Engineer: The target is methionyl-tRNA formyltransferase from Alphaproteobacteria: MKLVLMGTPAFVVPMFDAIYNVGHEILAVFTRGPKPVGRKQVLTKSPVHVWAESKNIPVFNRASEYNFSPDMVVVVSYGVILRDNVLSSAPCINIHPSDLPKYRGASPIKTAIYNGDAHSAVCLMQITAEMDAGDVYMRRAFDIGDDDTNDDIENRVSKIGTEMLTEYLANPAAYPPVAQTGTPTFTRKWTGADEIIDWSRGARAVHNQIRALGAGRTKINGTDVKILRTRIAQNGELEILQIQPAGKKPMDWKSFTNGLRGAEIKIGE

The starting design is a 78-residue minibinder: SPLEALILFFRRLYWIFQRFQADFDDIDSDRRWGDDENDEQRQQYKQRRLEEFLEDFEDQLEDYLNSDDFQQLRRQLQ

In silico complex, binder last:
Amino acid sequence: MKLVLMGTPAFVVPMFDAIYNVGHEILAVFTRGPKPVGRKQVLTKSPVHVWAESKNIPVFNRASEYNFSPDMVVVVSYGVILRDNVLSSAPCINIHPSDLPKYRGASPIKTAIYNGDAHSAVCLMQITAEMDAGDVYMRRAFDIGDDDTNDDIENRVSKIGTEMLTEYLANPAAYPPVAQTGTPTFTRKWTGADEIIDWSRGARAVHNQIRALGAGRTKINGTDVKILRTRIAQNGELEILQIQPAGKKPMDWKSFTNGLRGAEIKIGE
Amino acid sequence: SPLEALILFFRRLYWIFQRFQADFDDIDSDRRWGDDENDEQRQQYKQRRLEEFLEDFEDQLEDYLNSDDFQQLRRQLQ
């Protein structure tokens, strides 16, 4: 098939790479433009951008540049509303990693983890004018463990989504559309500001926040820190495993507390 | 229906604005951990995102105002 691919984050790359390796003709890749990343805040191409360049595939950073007539448009974590010129040019499909109609919108993986869900799904579905509301062609359930992080689930979705896309693109007619039923719920894009810890929410909620977002921000003995990894101890309390004080490298909790030399530990202060 | 189209239009505007705001919040929230040596690149990114937001907003407004649903709604209110 002749395809246009649209996507941004690293977990999408194996899916697009599998499509390429099967022998589909990729006319173009659409992805976000370069964004400041990391401590140095260097403008950095998306992982999908880097992948597409490695295959000598044309890359576009603005959906307004769309001028193609593919057999299909494949979208995974692109985050841009497709206008009618795209939607009318070809069938458009999306991999959405939630149990639709739950978590329509941005960041379904992070939201499921943040909310403490034990189960989710990957949906391969039609893109229409209404966000994430189209018919579902394929649905594959998966479990979320108590300590699974966003990265763990992204990797799992990447594998499941690769299989789904490979099967679907080989024979789309084998997968009839099924309308979504039930009351939709919605999510939003998470930011660094959402990493600020509200300790009054309790151990489980803070654990879910940290494993969903990759960090929780707080103060310990007056120092700004990121809590990077936690677990819930047998007594139900939050156990900090890894931390990053401002301006320092990540370290285990034991090393940090040893550096306090027996001082009282004031978390959130 | 014209009402459904109006609601969808506002949902799209909300999405575009939320994405724009989140991109700015991400840059500002990381300053305490970042180096200042790349402040020009951060400002360049912010400028580009603002231009993209305005383009996206104008595109959505144009699409809605030219839609059959909007024209039908205007006729109902005349």
């Amino acid at each position: 098939m002749k395809l246009v691919l649209m996507g941004t984050p690293a977990f999408v790359v194996p899916m697009f790479d599998a499509i390429y390796n099967v022998g589909h003709e990729i006319l173009a890749v659409f992805t976000r433009g370069p964004k400041p990343v990391g401590r140095k805040q260097v403008l950095t191409k998306s992982p999908v951008h880097v992948w597409a360049e490695s295959k000598n595939i044309p890359v576009f950073n603005r959906a307004s540049e769309y001028n193609f007539s593919p057999d299909m448009v494949v979208v995974v974590s692109y985050g841009v509303i497709l206008r009618d010129n795209v939607l009318s040019s070809a069938p458009c499909i999306n991999i959405h990693p939630s149990d639709l109609p739950k978590y329509r919108g941005a960041s379904p993986i992070k939201t499921a983890i943040y909310n403490g869900d034990a189960h989710s799904a990957v949906c391969l579905m039609q893109i229409t004018a209404e966000m994430d509301a189209g018919d579902v062609y394929m649905r594959r359930a998966f479990d979320i463990g108590d300590d699974d992080t966003n990265d763990d689930i992204e990797n799992r979705v990447s594998k499941i989504g690769t299989e789904m896309l490979t099967e679907y693109l080989a024979n789309p007619a084998a997968y009839p559309p099924v309308a979504q039923t039930g009351t939709p719920t919605f999510t939003r894009k998470w930011t660094g500001a959402d990493e600020i810890i509200d300790w009054s929410r309790g151990a489980r909620a803070v654990h879910n926040q940290i494993r969903a977002l990759g960090a929780g921000r707080t103060k310990i003995n007056g120092t700004d820190v990121k809590i990077l990894r936690t677990r819930i101890a047998q007594n139900g309390e939050l156990e900090i495993l890894q931390i990053q004080p401002a301006g320092k490298k990540p370290m285990d909790w034991k090393s940090f507390t040893n550096g306090l030399r027996g001082a009282e530990i004031k978390i959130g202060e | 229906s014209p009402l459904e189209a109006l609601i969808l239009f506002f949902r799209r505007l909300y999405w575009i604005f939320q994405r724009f705001q989140a991109d700015f919040d991400d840059i500002d929230s990381d300053r305490r951990w970042g180096d200042d040596e790349n402040d020009e690149q951060r400002q360049q990114y912010k400028q580009r995102r603002l231009e993209e937001f305005l383009e996206d907003f104008e595109d959505q407004l144009e699409d809605y105002l030219n839609s059959d649903d909007f024209q039908q709604l205007r006729r109902q209110l005349q």

Where does it sit?

Analyst: Its first helix lies against the target's Ile81, Ala129 and Met131. The following loop reaches target Arg39 and Lys226, and the second helix runs past target Pro36, Arg62 and Arg83. All structures and binding outcomes here are computed, not measured.

Engineer: What happens with glutamine 18 to isoleucine in the first helix and glutamate 52 to leucine in the second?

Analyst: The candidate is a far poorer predicted binder. Binder Gln18 only grazes target Lys189, but Glu52 forms a salt bridge with target Arg62, which leucine cannot do. That may matter, though the candidate's placement is too uncertain to interpret.

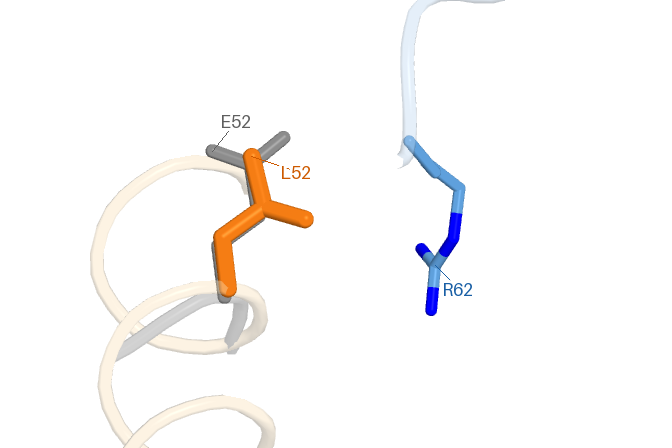
Glutamate 52 to leucine near target Arg62, with the old side chain gray, the new orange and target residues blue. The close-ups each come from a single predicted structure, whose polar contacts are dashed; only those that persist from model to model count as bonds in the text.

Engineer: And arginine 32 to proline with tryptophan 33 to alanine, in the loop?

Analyst: This is a poorer predicted binder. Proline removes a like-charge encounter with target Arg217 and rests on target Arg39. Alanine, however, abandons tryptophan's broad contact with target Arg217, Asp224, Val225, Lys226 and Ala246, probably the larger effect.

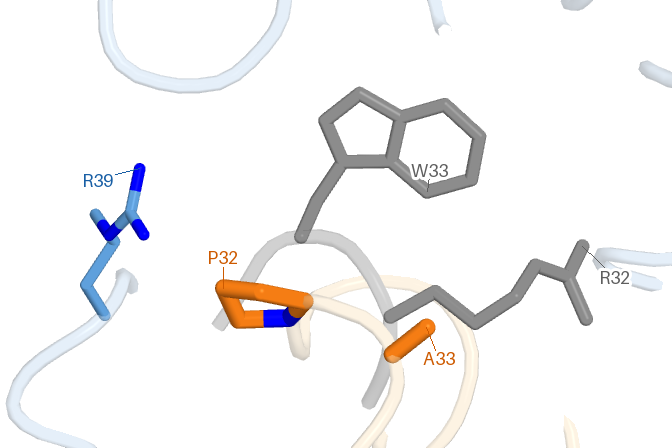
Arginine 32 to proline and tryptophan 33 to alanine near target Arg39, with the old binder overlaid on the new pose.

Engineer: How about glutamine 41 to asparagine, aspartate 59 to leucine and glutamine 60 to methionine, all in the second helix?

Analyst: That makes a better predicted binder, and all three carry forward. Binder Asn41 still touches target Leu43, but its hydrogen bond moves from that residue's backbone to target Gln41's. Leu59 lies against target Arg83 without the former salt bridge, and Met60 settles onto target Ile81. Added hydrophobic contact may help, though no mutation is isolated.

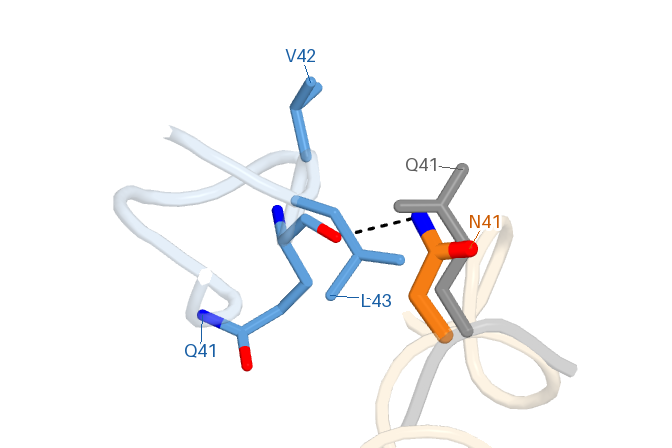
Glutamine 41 to asparagine beside target Gln41, Val42 and Leu43.

Engineer: Leucine 61 to lysine and glutamate 62 to serine, further along that helix?

Analyst: Predicted binding is about level with the best design so far, which stays. Neither position engages the target before or after, which may explain the tolerance.

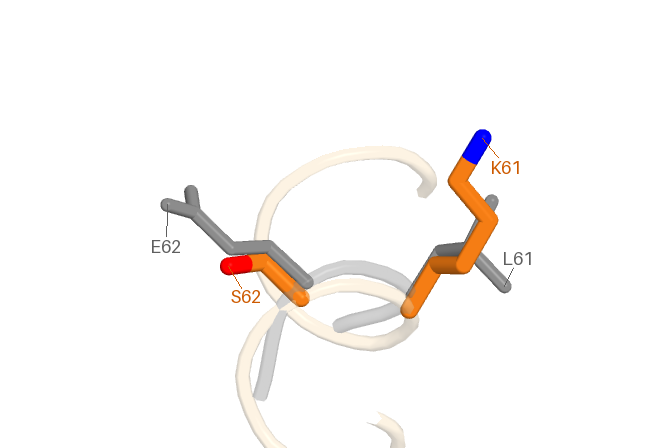
Leucine 61 to lysine and glutamate 62 to serine, with no target residue nearby.

Engineer: What about arginine 12 to lysine in the first helix and aspartate 56 to phenylalanine in the second?

Analyst: Together they give a poorer predicted binder. Lysine still meets target Ile81 but loses arginine's hydrogen bond to the target's Ala129 backbone. Phenylalanine trades a salt bridge with target Arg62 for contact with target Ala63, Val80 and Arg83. The extra packing apparently falls short of replacing those polar links.

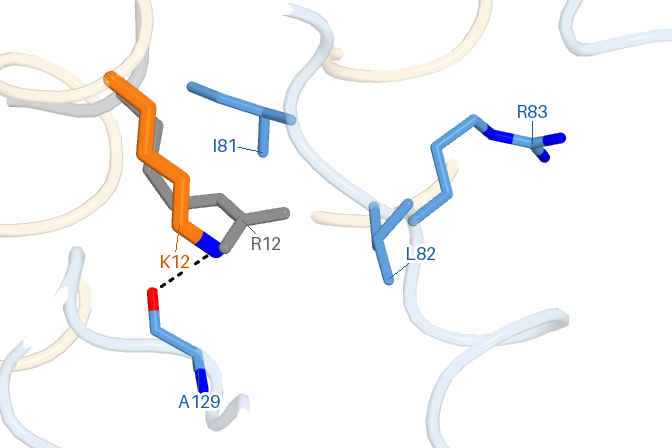
Arginine 12 to lysine among target Ile81, Leu82, Arg83 and Ala129.

Engineer: Take isoleucine 16 to alanine, aspartate 35 to glutamate and arginine 48 to leucine.

Analyst: The result is a poorer predicted binder. In the first helix, alanine hardly reaches target Ile81. In the loop, the longer glutamate loses the salt bridge to target Arg39. In the second helix, leucine cannot supply arginine's hydrogen bond to the target's Pro34 backbone. Any of these could contribute.

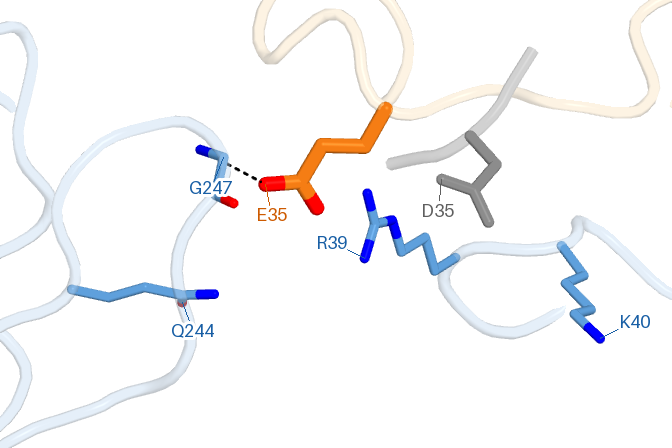
Aspartate 35 to glutamate near target Arg39 and Lys40.

Engineer: Isoleucine 27 to leucine, leucine 54 to glutamate and methionine 60 to glutamine?

Analyst: This candidate is a poorer predicted binder than the best design so far. Binder position 27 keeps touching target Pro36, and position 54 remains out of contact. Restoring glutamine at 60 gives up most of the packing against target Ile81, a plausible but unproven cause.

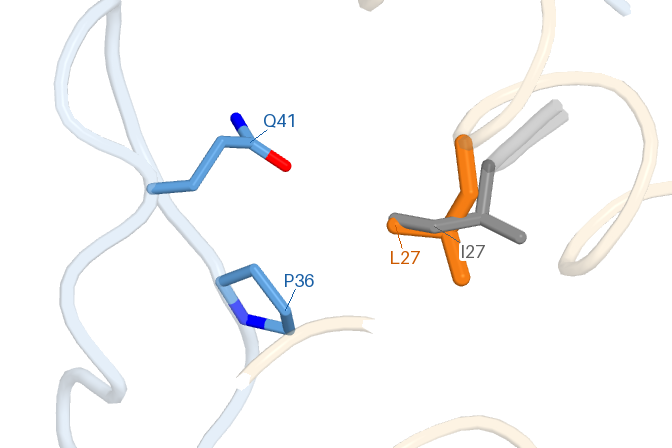
Isoleucine 27 to leucine beside target Pro36 and Gln41.

Engineer: How do aspartate 35 to asparagine, tyrosine 45 to alanine and glutamate 55 to arginine fare?

Analyst: They make a far poorer predicted binder. Neutral asparagine loses the salt bridge to target Arg39. In the second helix, alanine keeps target Pro36 but loses the ring's contact with target Lys35. Arginine forfeits both a salt bridge to target Arg62 and a hydrogen bond to target Ser64, bringing positive charge to an already basic surface.

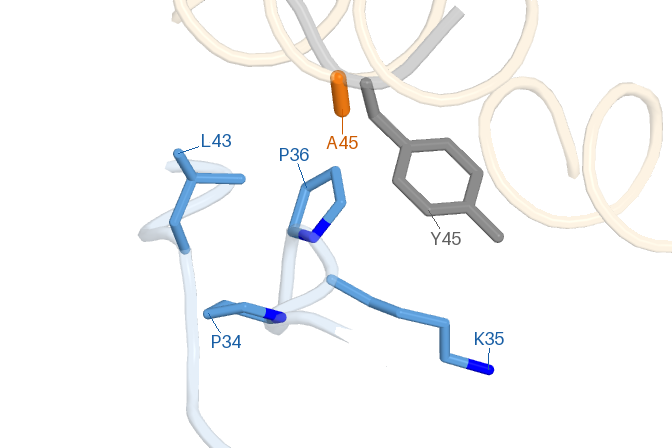
Tyrosine 45 to alanine near target Lys35 and Pro36.

Engineer: And arginine 19 to glutamine in the first helix, with glycine 34 to glutamate in the loop?

Analyst: The pair yields a better predicted binder and becomes the best design so far. Glutamine gives up a hydrogen bond to the target's Gly79 backbone, but rests against target Lys189 without arginine's like charge. Glutamate adds a side chain that lies along target Arg39 and Gln41, hydrogen-bonding to the latter. Both plausibly suit this positive surface.

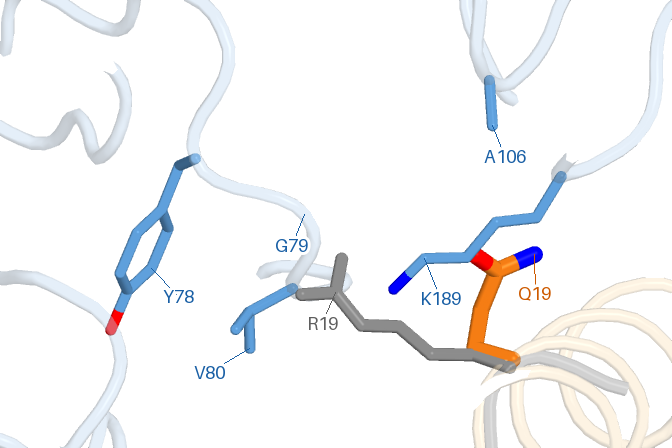
Arginine 19 to glutamine near target Gly79 and Lys189.

Engineer: Phenylalanine 17 to glutamate, aspartate 25 to isoleucine and arginine 31 to proline?

Analyst: That is a poorer predicted binder. None of these first-helix and loop positions holds a steady target contact, before or after, so their contacts don't explain it. A shift in binder shape is possible, since binder Asp23 loses its salt bridge to target Lys189.

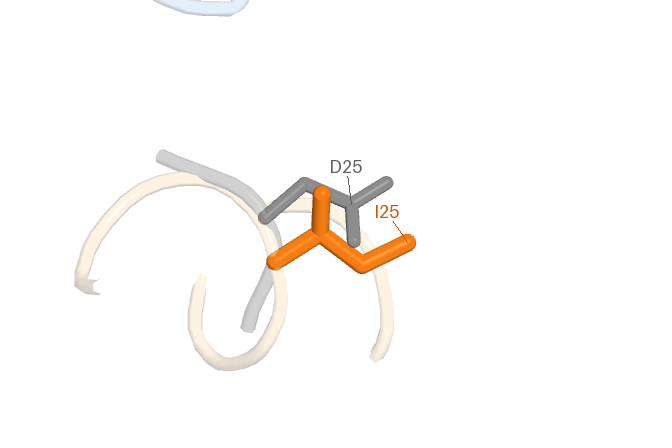
Aspartate 25 to isoleucine, with no target residue nearby.

Engineer: What of tyrosine 45 to glutamate, glutamate 55 to aspartate and leucine 59 to serine?

Analyst: A far poorer predicted binder results. Position 45 again loses target Lys35, while Ser59 still touches target Arg83. Aspartate keeps the charge at 55 but reaches neither target Arg62 nor Ser64, suggesting length matters too. Since binder positions 45 and 55 change together both times, their effects cannot be separated.

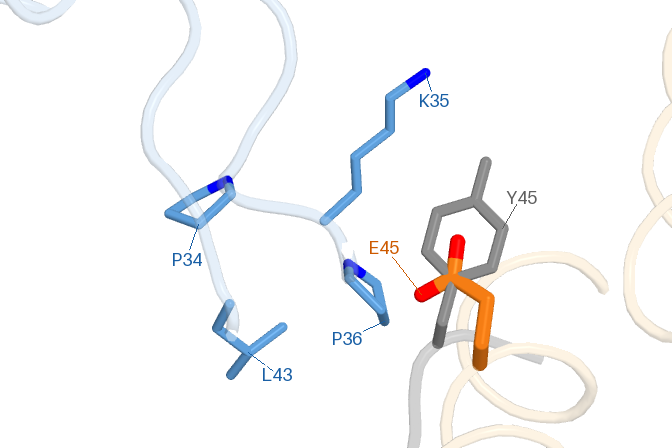
Tyrosine 45 to glutamate near target Lys35 and Pro36.

Engineer: Asparagine 38 to alanine, glutamate 58 to arginine and glutamine 76 to leucine?

Analyst: It is a comparable predicted binder, and the best design so far stands. In the loop, alanine loses a hydrogen bond to the target's Lys40 backbone but still touches target Lys40 and Gln41. Binder Asn41 picks up a bond to that backbone, perhaps compensating. The other two positions stay clear of the target.

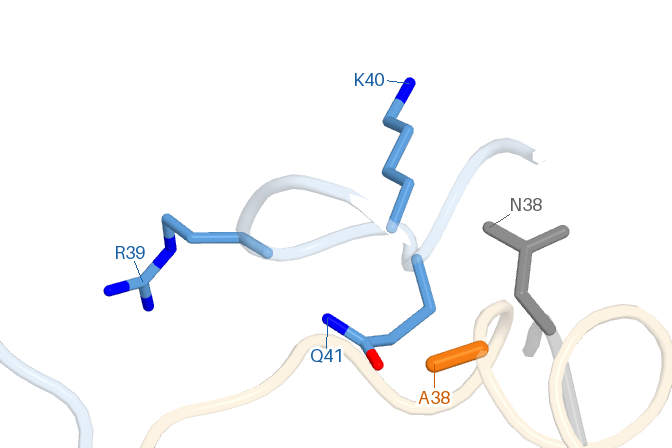
Asparagine 38 to alanine beside target Arg39, Lys40 and Gln41.

Engineer: And leucine 8 to phenylalanine with asparagine 38 to glutamate?

Analyst: Here we get a poorer predicted binder. The bulkier first-helix ring keeps target Ala129 but loses Glu130. Glutamate loses the hydrogen bond to target Lys40 and the contact with target Gln41. Alanine does without that bond too, so the lost packing seems the likelier explanation.

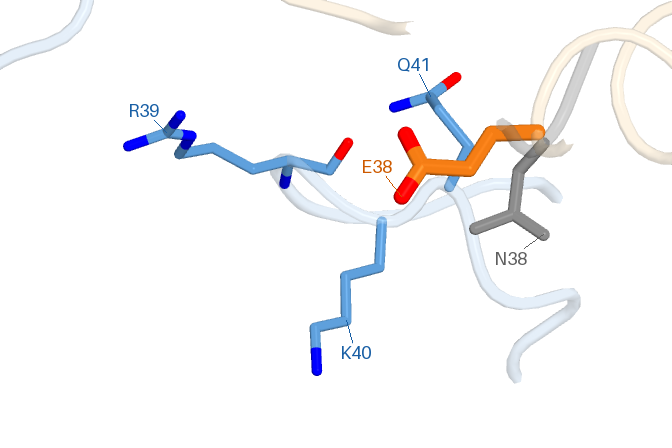
Asparagine 38 to glutamate beside target Arg39, Lys40 and Gln41.

Engineer: Asparagine 38 to alanine, paired with asparagine 66 to glutamine?

Analyst: This is neither a clearly better nor a clearly poorer predicted binder, and is not carried forward. Alanine again keeps its packing while binder Asn41 bonds to the target's Lys40 backbone. Position 66, in the second helix, has no steady contact either way.

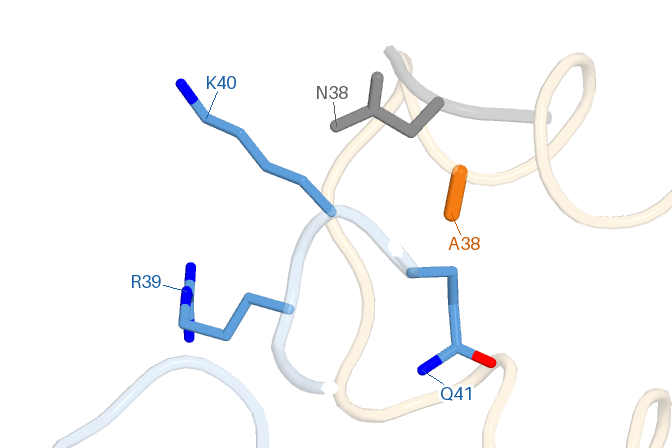
Asparagine 38 to alanine near target Lys40 and Gln41.

Engineer: How about glutamate 34 to serine and arginine 42 to leucine?

Analyst: The candidate comes out a poorer predicted binder. Serine still touches target Arg39 and Gln41 but lacks glutamate's hydrogen bond and charge. Leucine, in the second helix, sits more closely against target Pro36 and Gln41, apparently without making up the difference.

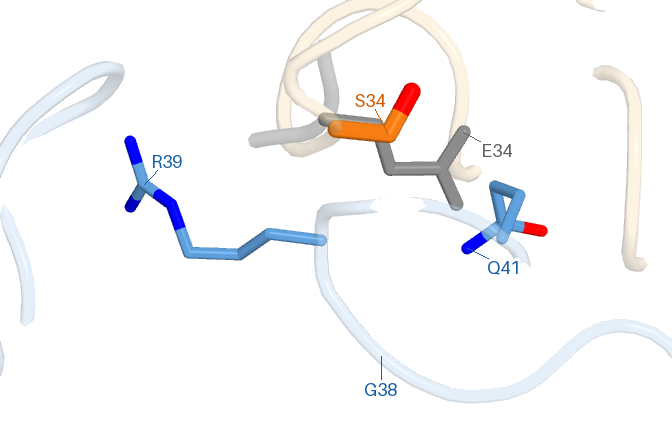
Glutamate 34 to serine beside target Gly38, Arg39 and Gln41.

Engineer: Aspartate 23 to glutamate and aspartate 35 to arginine?

Analyst: These give a poorer predicted binder. The longer acid in the first helix loses salt bridges to target Arg32 and Lys189. Arginine loses the loop's backbone hydrogen bond with target Arg39, although binder Glu37 takes it over. Both aspartates may simply fit their spaces better.

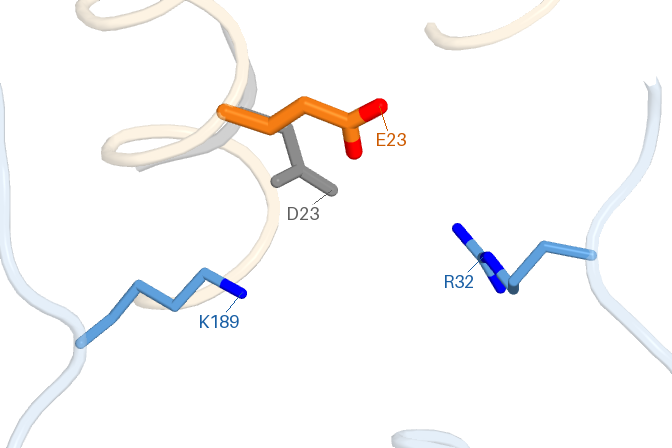
Aspartate 23 to glutamate near target Arg32 and Lys189.

Engineer: Which design is best overall?

Analyst: The one carrying Gln19, Glu34, Asn41, Leu59 and Met60. It is a far better predicted binder than the start, with a confidently modelled interface: SPLEALILFFRRLYWIFQQFQADFDDIDSDRRWEDDENDENRQQYKQRRLEEFLEDFELMLEDYLNSDDFQQLRRQLQ

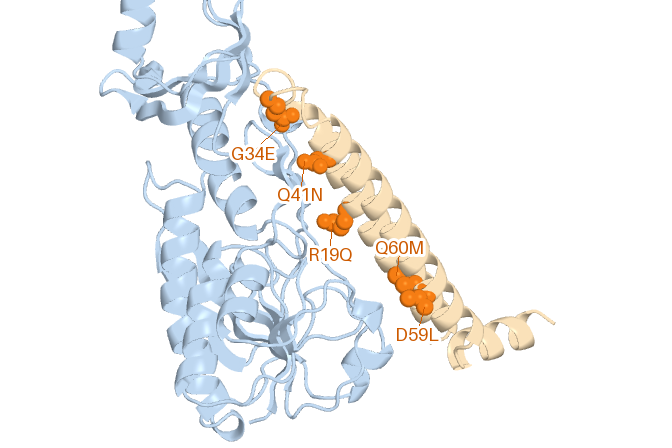
The whole final complex, target pale blue and binder pale orange, with side chains that differ from the start as orange spheres.

Engineer: What does this target want from a binder?

Analyst: The predictions favor acids of the right length facing its basic residues: binder Asp23 at target Arg32 and Lys189, Glu34 and Asp35 by target Arg39, and Glu52, Glu55 and Asp56 around target Arg62. They favor aromatic bulk at binder Trp33 and Tyr45, and hydrophobic contact from Leu8 near target Ala129 and Ile16 on target Ile81. Met60 may help, though it lacks a steady contact in the final model. Binder Arg12 and Arg48 supply hydrogen bonds to the target's backbone, while neutral Gln19 suits target Lys189, and position 38 tolerates alanine.

Because mutations come in groups, these preferences are inferences. They argue against shrinking the aromatics, neutralizing or resizing the paired acids, adding positive charge near target Arg39 or Arg62, and assuming that positions without contacts are always free to change.